# Recognition of a DUF7662 domain by a minibinder

The target, a DUF7662 domain-containing protein from Caulobacteraceae: MSKYDPLLTYLKRQKTDALELSFREIENLIGYLLPNKAGQPGWWAEADGDAPARAVQQRAWRDAGYSARLLPCHDRVAFQRRSV

The starting binder, 94 residues long: SERAGVLQKLADNAKHFTPAQLADFRRRLENAKSEDELDNIEEEMSFAFQENKPPLVPQLIAAGDDEAAVRAILKEAFPDGPPSILAGRYPFLQ

The target site centres on a loop carrying Tyr32, Leu33 and Pro35, which offers aromatic and nonpolar surface. Around it lie the target's polar Tyr4, Asn36 and Gln57, basic Lys3, Lys37 and Arg54, and acidic Glu27. The binder meets them with its third and fourth helices and a loop near its C-terminus.

All structures and binding effects here are computed predictions, not experimental observations. Each mutant is built on, and compared with, the best binder so far, called the template.

## Methionine in place of Glu2, arginine in place of Glu67

These binder glutamates, in helices 1 and 5, have no lasting contact with the target. Following the substitutions, predicted binding is enhanced. Met2 only grazes target Lys37 and Arg67 finds no partner, so the contacts do not explain the gain. This mutant becomes the template.

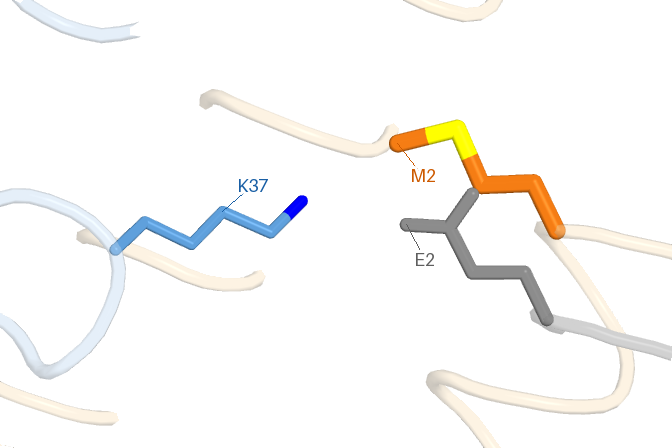
Methionine in place of Glu2 near target Lys37, with the old side chain gray, the new one orange and the target blue. Here and below, any dashes link polar atoms that lie close in one sampled model; the description keeps to bonds found in a majority of the models.

## Glutamine in place of Glu51

Glu51, in helix 3, forms a salt bridge with target Lys3 and both hydrogen-bonds to and rests against target Tyr32. Given glutamine here, the binder is expected to bind far worse. Gln51 keeps the Tyr32 contacts but loses the salt bridge. Since the two side chains are nearly the same shape, the charge is probably what matters.

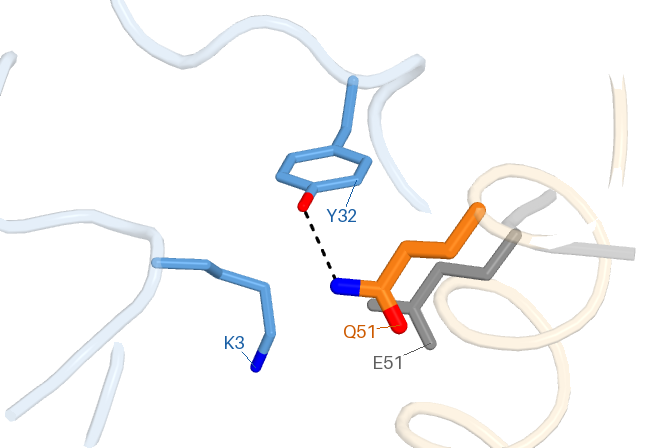
Glutamine in place of Glu51, with target Lys3 and Tyr32.

## Tyrosine in place of Glu43, serine in place of Arg89

Glu43, in helix 3, hydrogen-bonds to target Tyr4 and touches target Pro35. Arg89, in the C-terminal loop, lies against target Phe23, pairs with target Glu27 and bonds through its backbone to target Asn36. The predicted outcome for engagement is a large loss. No reliable bound arrangement emerges. Crowding by the tyrosine ring or removal of the salt bridge could be responsible.

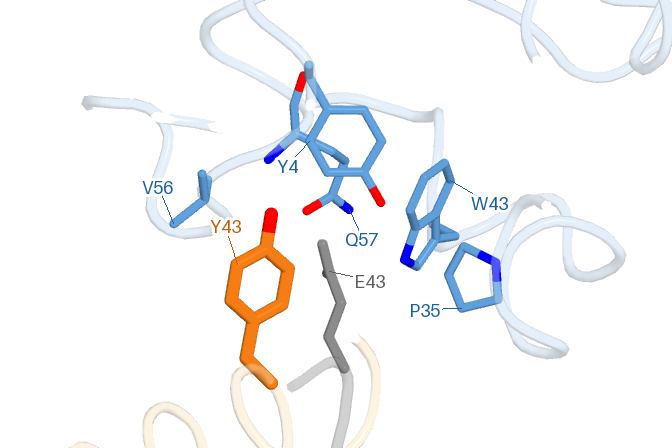
Tyrosine in place of Glu43, laid onto the template's pose, with target Tyr4, Pro35, Trp43, Val56 and Gln57.

## Isoleucine in place of Leu86, proline in place of Ala87

Both loop residues brush target Asn36, and Leu86 also skims target Leu33. The prediction classes this mutant as affinity-reducing. The binder sits differently, and neither new residue holds a contact. Proline and β-branched isoleucine both restrict the backbone, so either may distort the loop.

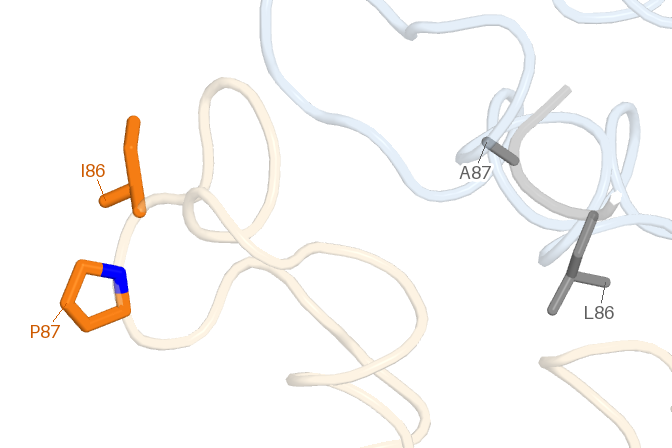
Isoleucine in place of Leu86 and proline in place of Ala87, with the template laid onto the new pose.

## Glutamate in place of Lys15

Lys15, in helix 1, has no regular partner on the target. The binder bearing glutamate here is predicted to engage far less tightly than the template does. Its placement shifts, yet Glu15 makes no lasting contact either, leaving the cost of this charge reversal unexplained.

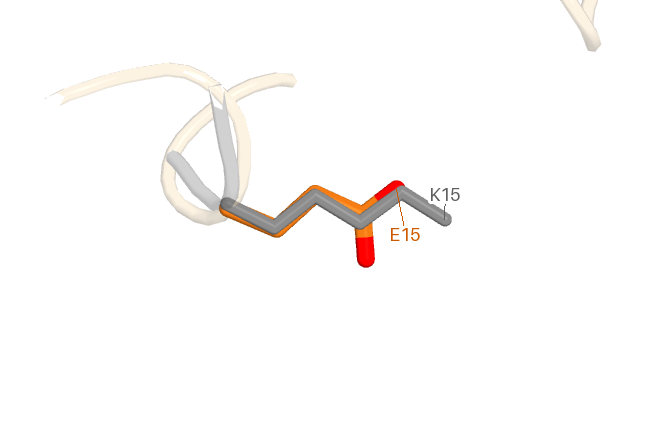
Glutamate in place of Lys15, with the template laid onto the new pose.

## Tyrosine in place of Gly88

The backbone of loop residue Gly88 hydrogen-bonds to target Asn36. With tyrosine here, predicted binding goes down. Tyr88 reaches target His74, but the backbone bond is gone. Glycine's flexibility may be what lets the loop meet Asn36.

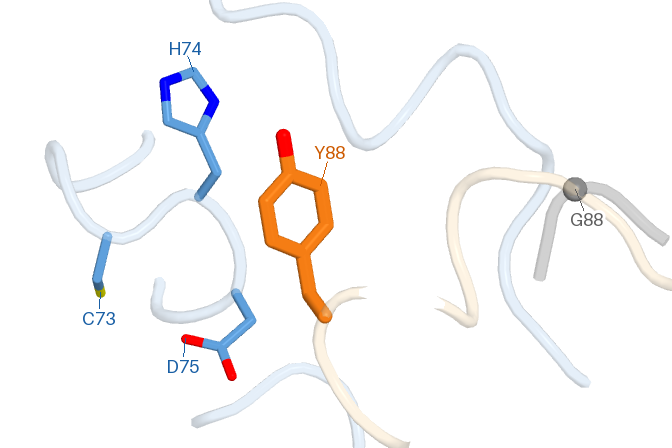
Tyrosine in place of Gly88 near target Cys73, His74 and Asp75, with the template laid onto the new pose.

## Aspartate in place of Glu51, alanine in place of Gly64

Glu51 engages target Lys3 and Tyr32, while loop residue Gly64 just reaches target Arg24. Following these substitutions, modelled binding is greatly reduced. The binder docks differently, with neither new residue in sustained contact. Aspartate keeps the charge but is one methylene shorter, which suggests that reach also matters, although Ala64 may contribute.

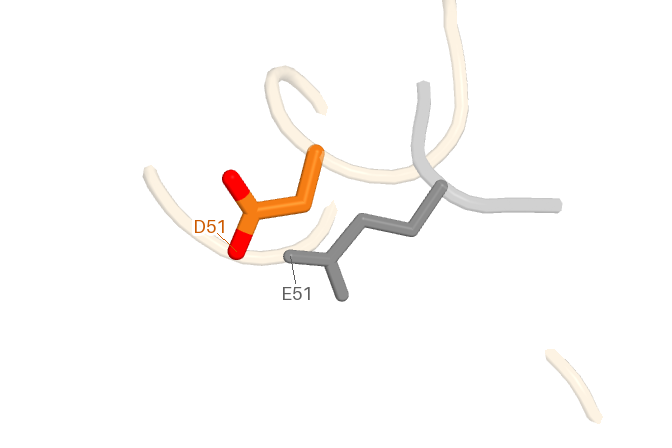
Aspartate in place of Glu51, with the template laid onto the new pose.

## Asparagine in place of Leu60

Leu60, in helix 4, nestles against target Leu33. If the binder is given asparagine here, it is predicted to bind much worse. The complex cannot be modelled with confidence. A polar amide is costly to strip of water, and the target's leucine side chain offers no hydrogen bond in return, which plausibly explains the loss.

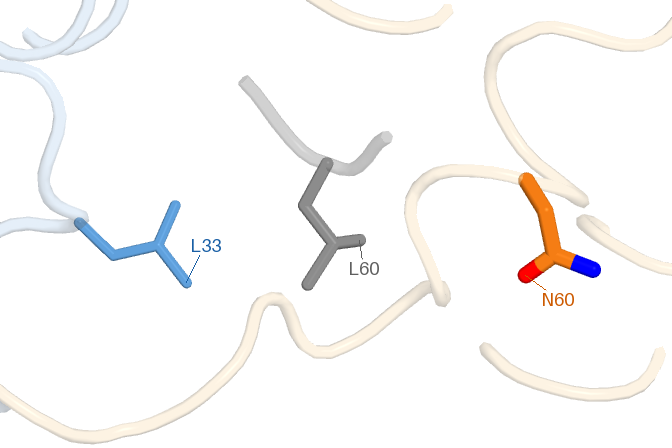
Asparagine in place of Leu60, laid onto the template's pose, with target Leu33.

## Phenylalanine in place of Glu43, isoleucine in place of Phe47

Glu43 meets target Tyr4 and Pro35, and Phe47, one helical turn along, covers target Lys3, Tyr4 and Tyr32. The computed outcome for engagement is a large loss, and the binder's placement is uncertain. Phe43 cannot supply the hydrogen bond to Tyr4 and Ile47 lacks a broad, flat face; either could be the cause.

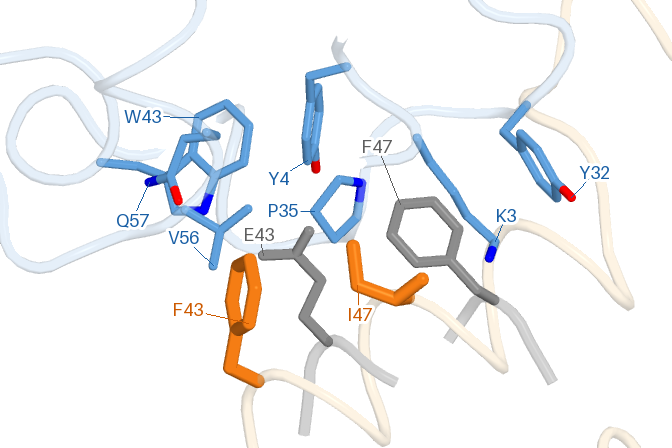
Phenylalanine in place of Glu43 and isoleucine in place of Phe47, laid onto the template's pose, with target residues including Lys3, Tyr4, Tyr32 and Pro35.

## Glutamate in place of Gln21, aspartate in place of Pro55

Neither Gln21, in helix 2, nor Pro55, in the loop before helix 4, holds a target contact. This mutant is classed as affinity-enhancing in the prediction. The new acids also lack partners, but binder Ile61 now leans on target Leu33. The effect appears indirect and cannot be assigned to either substitution. Both enter the template.

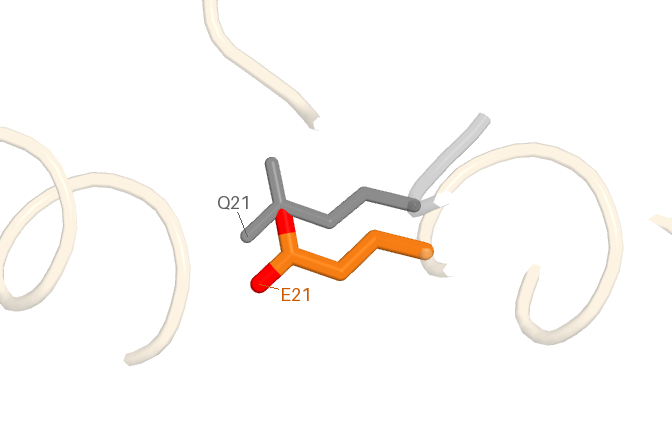
Glutamate in place of Gln21, with no target residue close enough to draw.

## Isoleucine in place of Ala62, tyrosine in place of Arg89

Ala62, in helix 4, grazes target Arg24, and Arg89 engages target Phe23, Glu27 and Asn36. The binder bearing both substitutions is expected to engage less tightly than the template does.

The Ile62 backbone bonds to target Arg24, while Tyr89 touches target Leu33 and Leu34 and bonds to the latter's backbone. These gains apparently fail to repay the loss of the arginine's contacts and others, including binder Glu42's salt bridge with target Lys37.

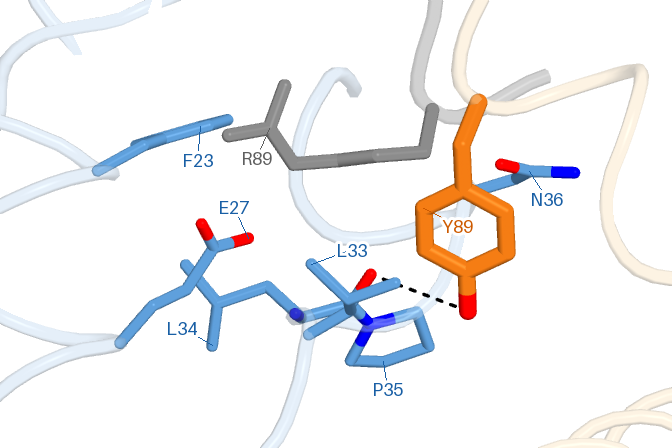
Tyrosine in place of Arg89, with target Phe23, Glu27 and Leu33 through Asn36.

## Histidine in place of Phe47, aspartate in place of Ser84

Phe47 covers target Lys3, Tyr4 and Tyr32, and the backbone of loop residue Ser84 bonds to target Asn36. With this pair, predicted binding stays about the same. His47 retains Lys3 and Tyr32, and Asp84 keeps the backbone bond. Another flat ring seems adequate, and a main-chain bond can survive a change of side chain. The template is unchanged.

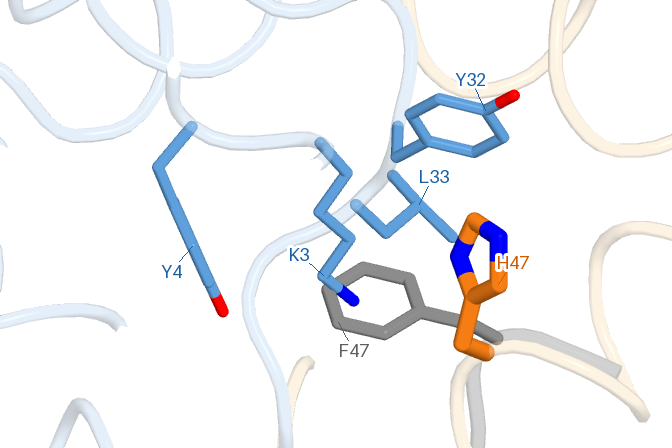
Histidine in place of Phe47, with target Lys3, Tyr4, Tyr32 and Leu33.

## Glutamate in place of Asp36

Asp36, in helix 3, forms a salt bridge with target Arg54 but lies near the like-charged target Asp50. Following the substitution, computed binding is essentially unaltered. Glu36 only brushes Arg54, so lost attraction and relieved repulsion may cancel. The template keeps Asp36.

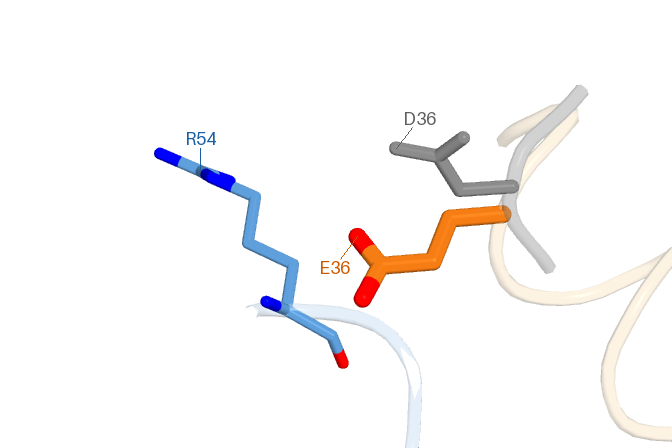
Glutamate in place of Asp36, with target Arg54.

## Glutamate in place of Val57

Val57, in helix 4, lightly touches target Gly31 and Leu33. Given glutamate here, the binder is expected to bind far worse. No dependable complex is found. A carboxylate is probably ill suited to this nonpolar spot, and nearby target Glu27 may repel it.

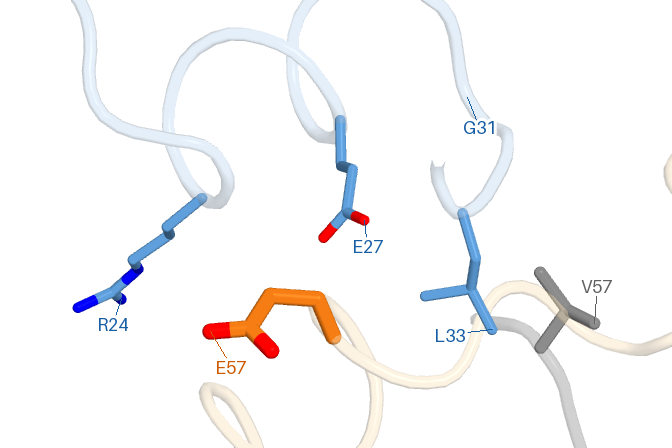
Glutamate in place of Val57, laid onto the template's pose, with target Arg24, Glu27, Gly31 and Leu33.

## Serine in place of Glu42, phenylalanine in place of Leu60

Glu42, in helix 3, pairs with target Lys37, and Leu60 rests on target Leu33. The modelled outcome for engagement is a loss. Phe60 still meets Leu33, but binder Ile61 no longer does, and the salt bridge disappears. The missing charge or the larger ring may outweigh contacts gained elsewhere with target Ala53 and Arg24.

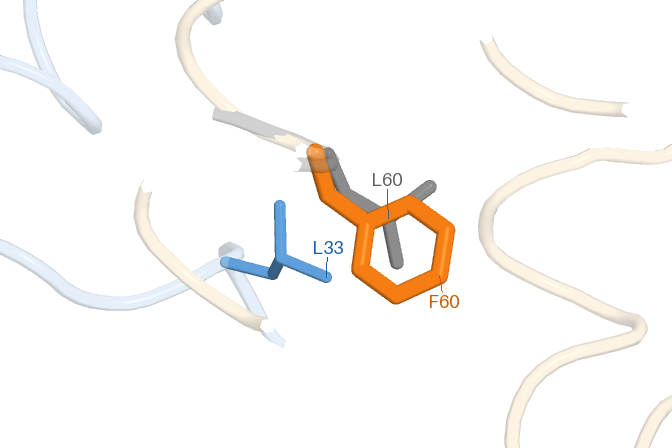
Phenylalanine in place of Leu60, with target Leu33.

## Glutamine in place of Glu43

In the current template, Glu43 touches and hydrogen-bonds to target Tyr4. The prediction classes this mutant as affinity-enhancing. Gln43 bonds to both target Tyr4 and Gln57 and fits against target Pro35 and Trp43, while binder Asn40 gains a bond to the backbone of target Val56.

An amide donates as well as accepts hydrogen bonds and is easier to bury than a carboxylate, which probably suits these surroundings. Gln43 joins the template.

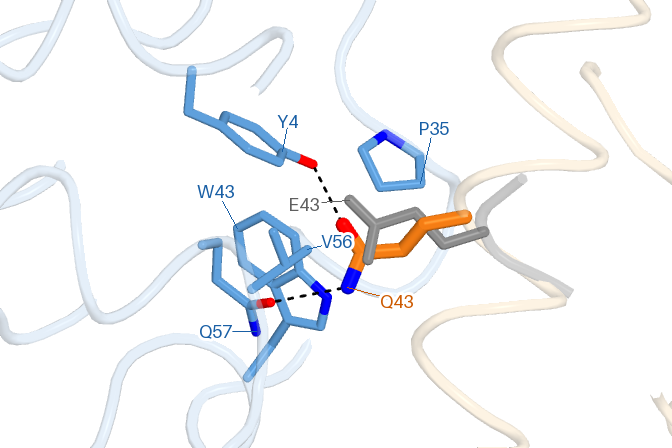
Glutamine in place of Glu43, with target Tyr4, Pro35, Trp43, Val56 and Gln57.

## Tryptophan in place of Gln43, leucine in place of Arg89

Gln43 bonds to target Tyr4 and Gln57, and Arg89 to target Glu27 and Asn36. The binder bearing these substitutions is predicted to engage far less tightly than the template does. Trp43 in the binder touches the same neighbours as glutamine but forms no hydrogen bonds, and Leu89 settles on target Leu33 and Pro35. Nonpolar contact seems a poor replacement for the lost polar bonds.

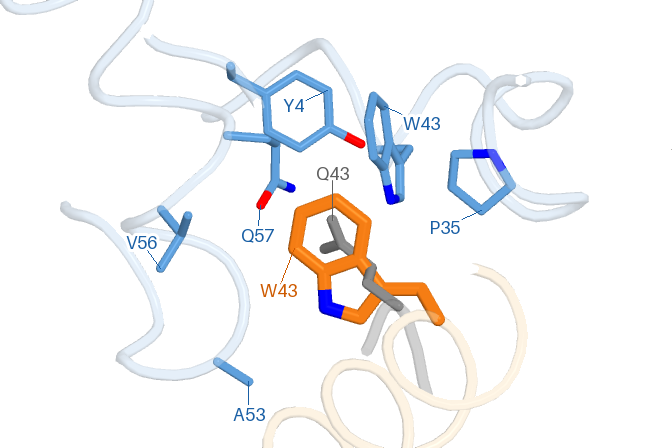
Tryptophan in place of Gln43, with target Tyr4, Pro35, Trp43, Ala53, Val56 and Gln57.

## Valine in place of Gln50, tryptophan in place of Tyr90

Gln50, in helix 3, lies along target Tyr32 and Leu33 and hydrogen-bonds to the Leu33 backbone. Loop residue Tyr90 skims the same leucine. With this pair, predicted binding goes down sharply. Both new residues touch Leu33, but the hydrogen bond is lost, the binder shifts, and its Asn40 releases the target backbone. The missing amide is a plausible cause, as is tryptophan's bulk.

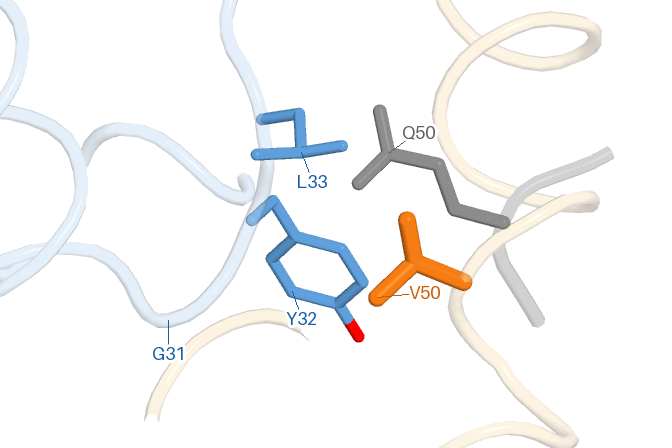
Valine in place of Gln50, with target Gly31, Tyr32 and Leu33.

## Lysine in place of Gln50

Here Gln50, the partner of target Tyr32 and Leu33, changes alone. Following the substitution, predicted binding is greatly reduced. Lys50 holds no contact, and binder Glu51 loses its grip on target Tyr32. As with valine, the result suggests a need for glutamine's bond to the target backbone.

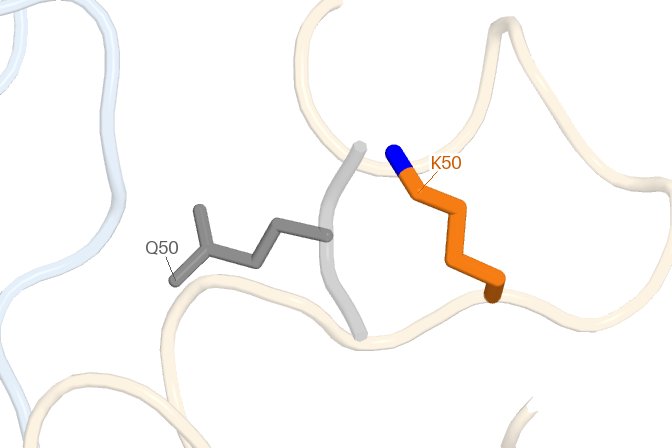
Lysine in place of Gln50, with the template laid onto the new pose.

## The resulting binder

The best design overall: SMRAGVLQKLADNAKHFTPAELADFRRRLENAKSEDELDNIEQEMSFAFQENKPDLVPQLIAAGDDRAAVRAILKEAFPDGPPSILAGRYPFLQ

It carries Met2, Glu21, Gln43, Asp55 and Arg67. It is predicted to bind far better than the starting binder, through a confidently modelled interface.

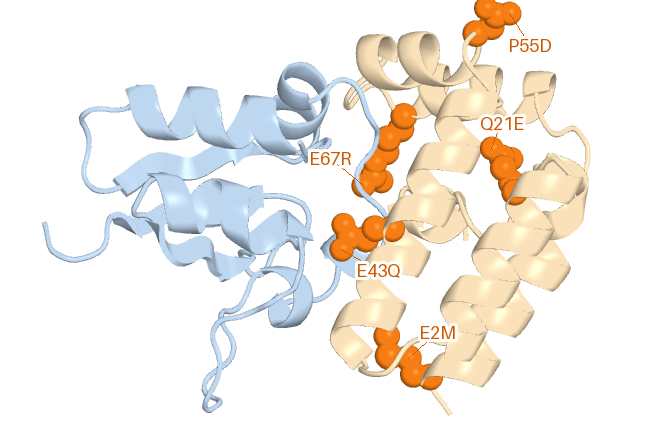
The final complex, with the target pale blue, the binder pale orange and the substituted side chains as orange spheres.

## What this target wants from a binder

On binder helix 3, the predictions favor closely matched polar groups: glutamine at 43 for target Tyr4 and Gln57, glutamine at 50 for the target Leu33 backbone, and glutamate at 51 for target Lys3 and Tyr32. The same acid-to-amide substitution thus helps at 43 and harms at 51. A flat ring appears to suit 47, and an acid at 42 complements target Lys37.

On helix 4, they favor aliphatic side chains at 57, 60 and 61 around target Leu33. In the C-terminal loop, they favor glycine at 88, whose backbone meets target Asn36, and probably arginine at 89 for target Glu27, although that arginine is never replaced alone.

The predictions argue against glutamate at 57 or 15, asparagine at 60, lysine at 50, glutamine at 51 and tyrosine at 88. Aromatic rings at 43 and backbone-restricting residues at 86 and 87 also seem best avoided, though that evidence comes only from double mutants.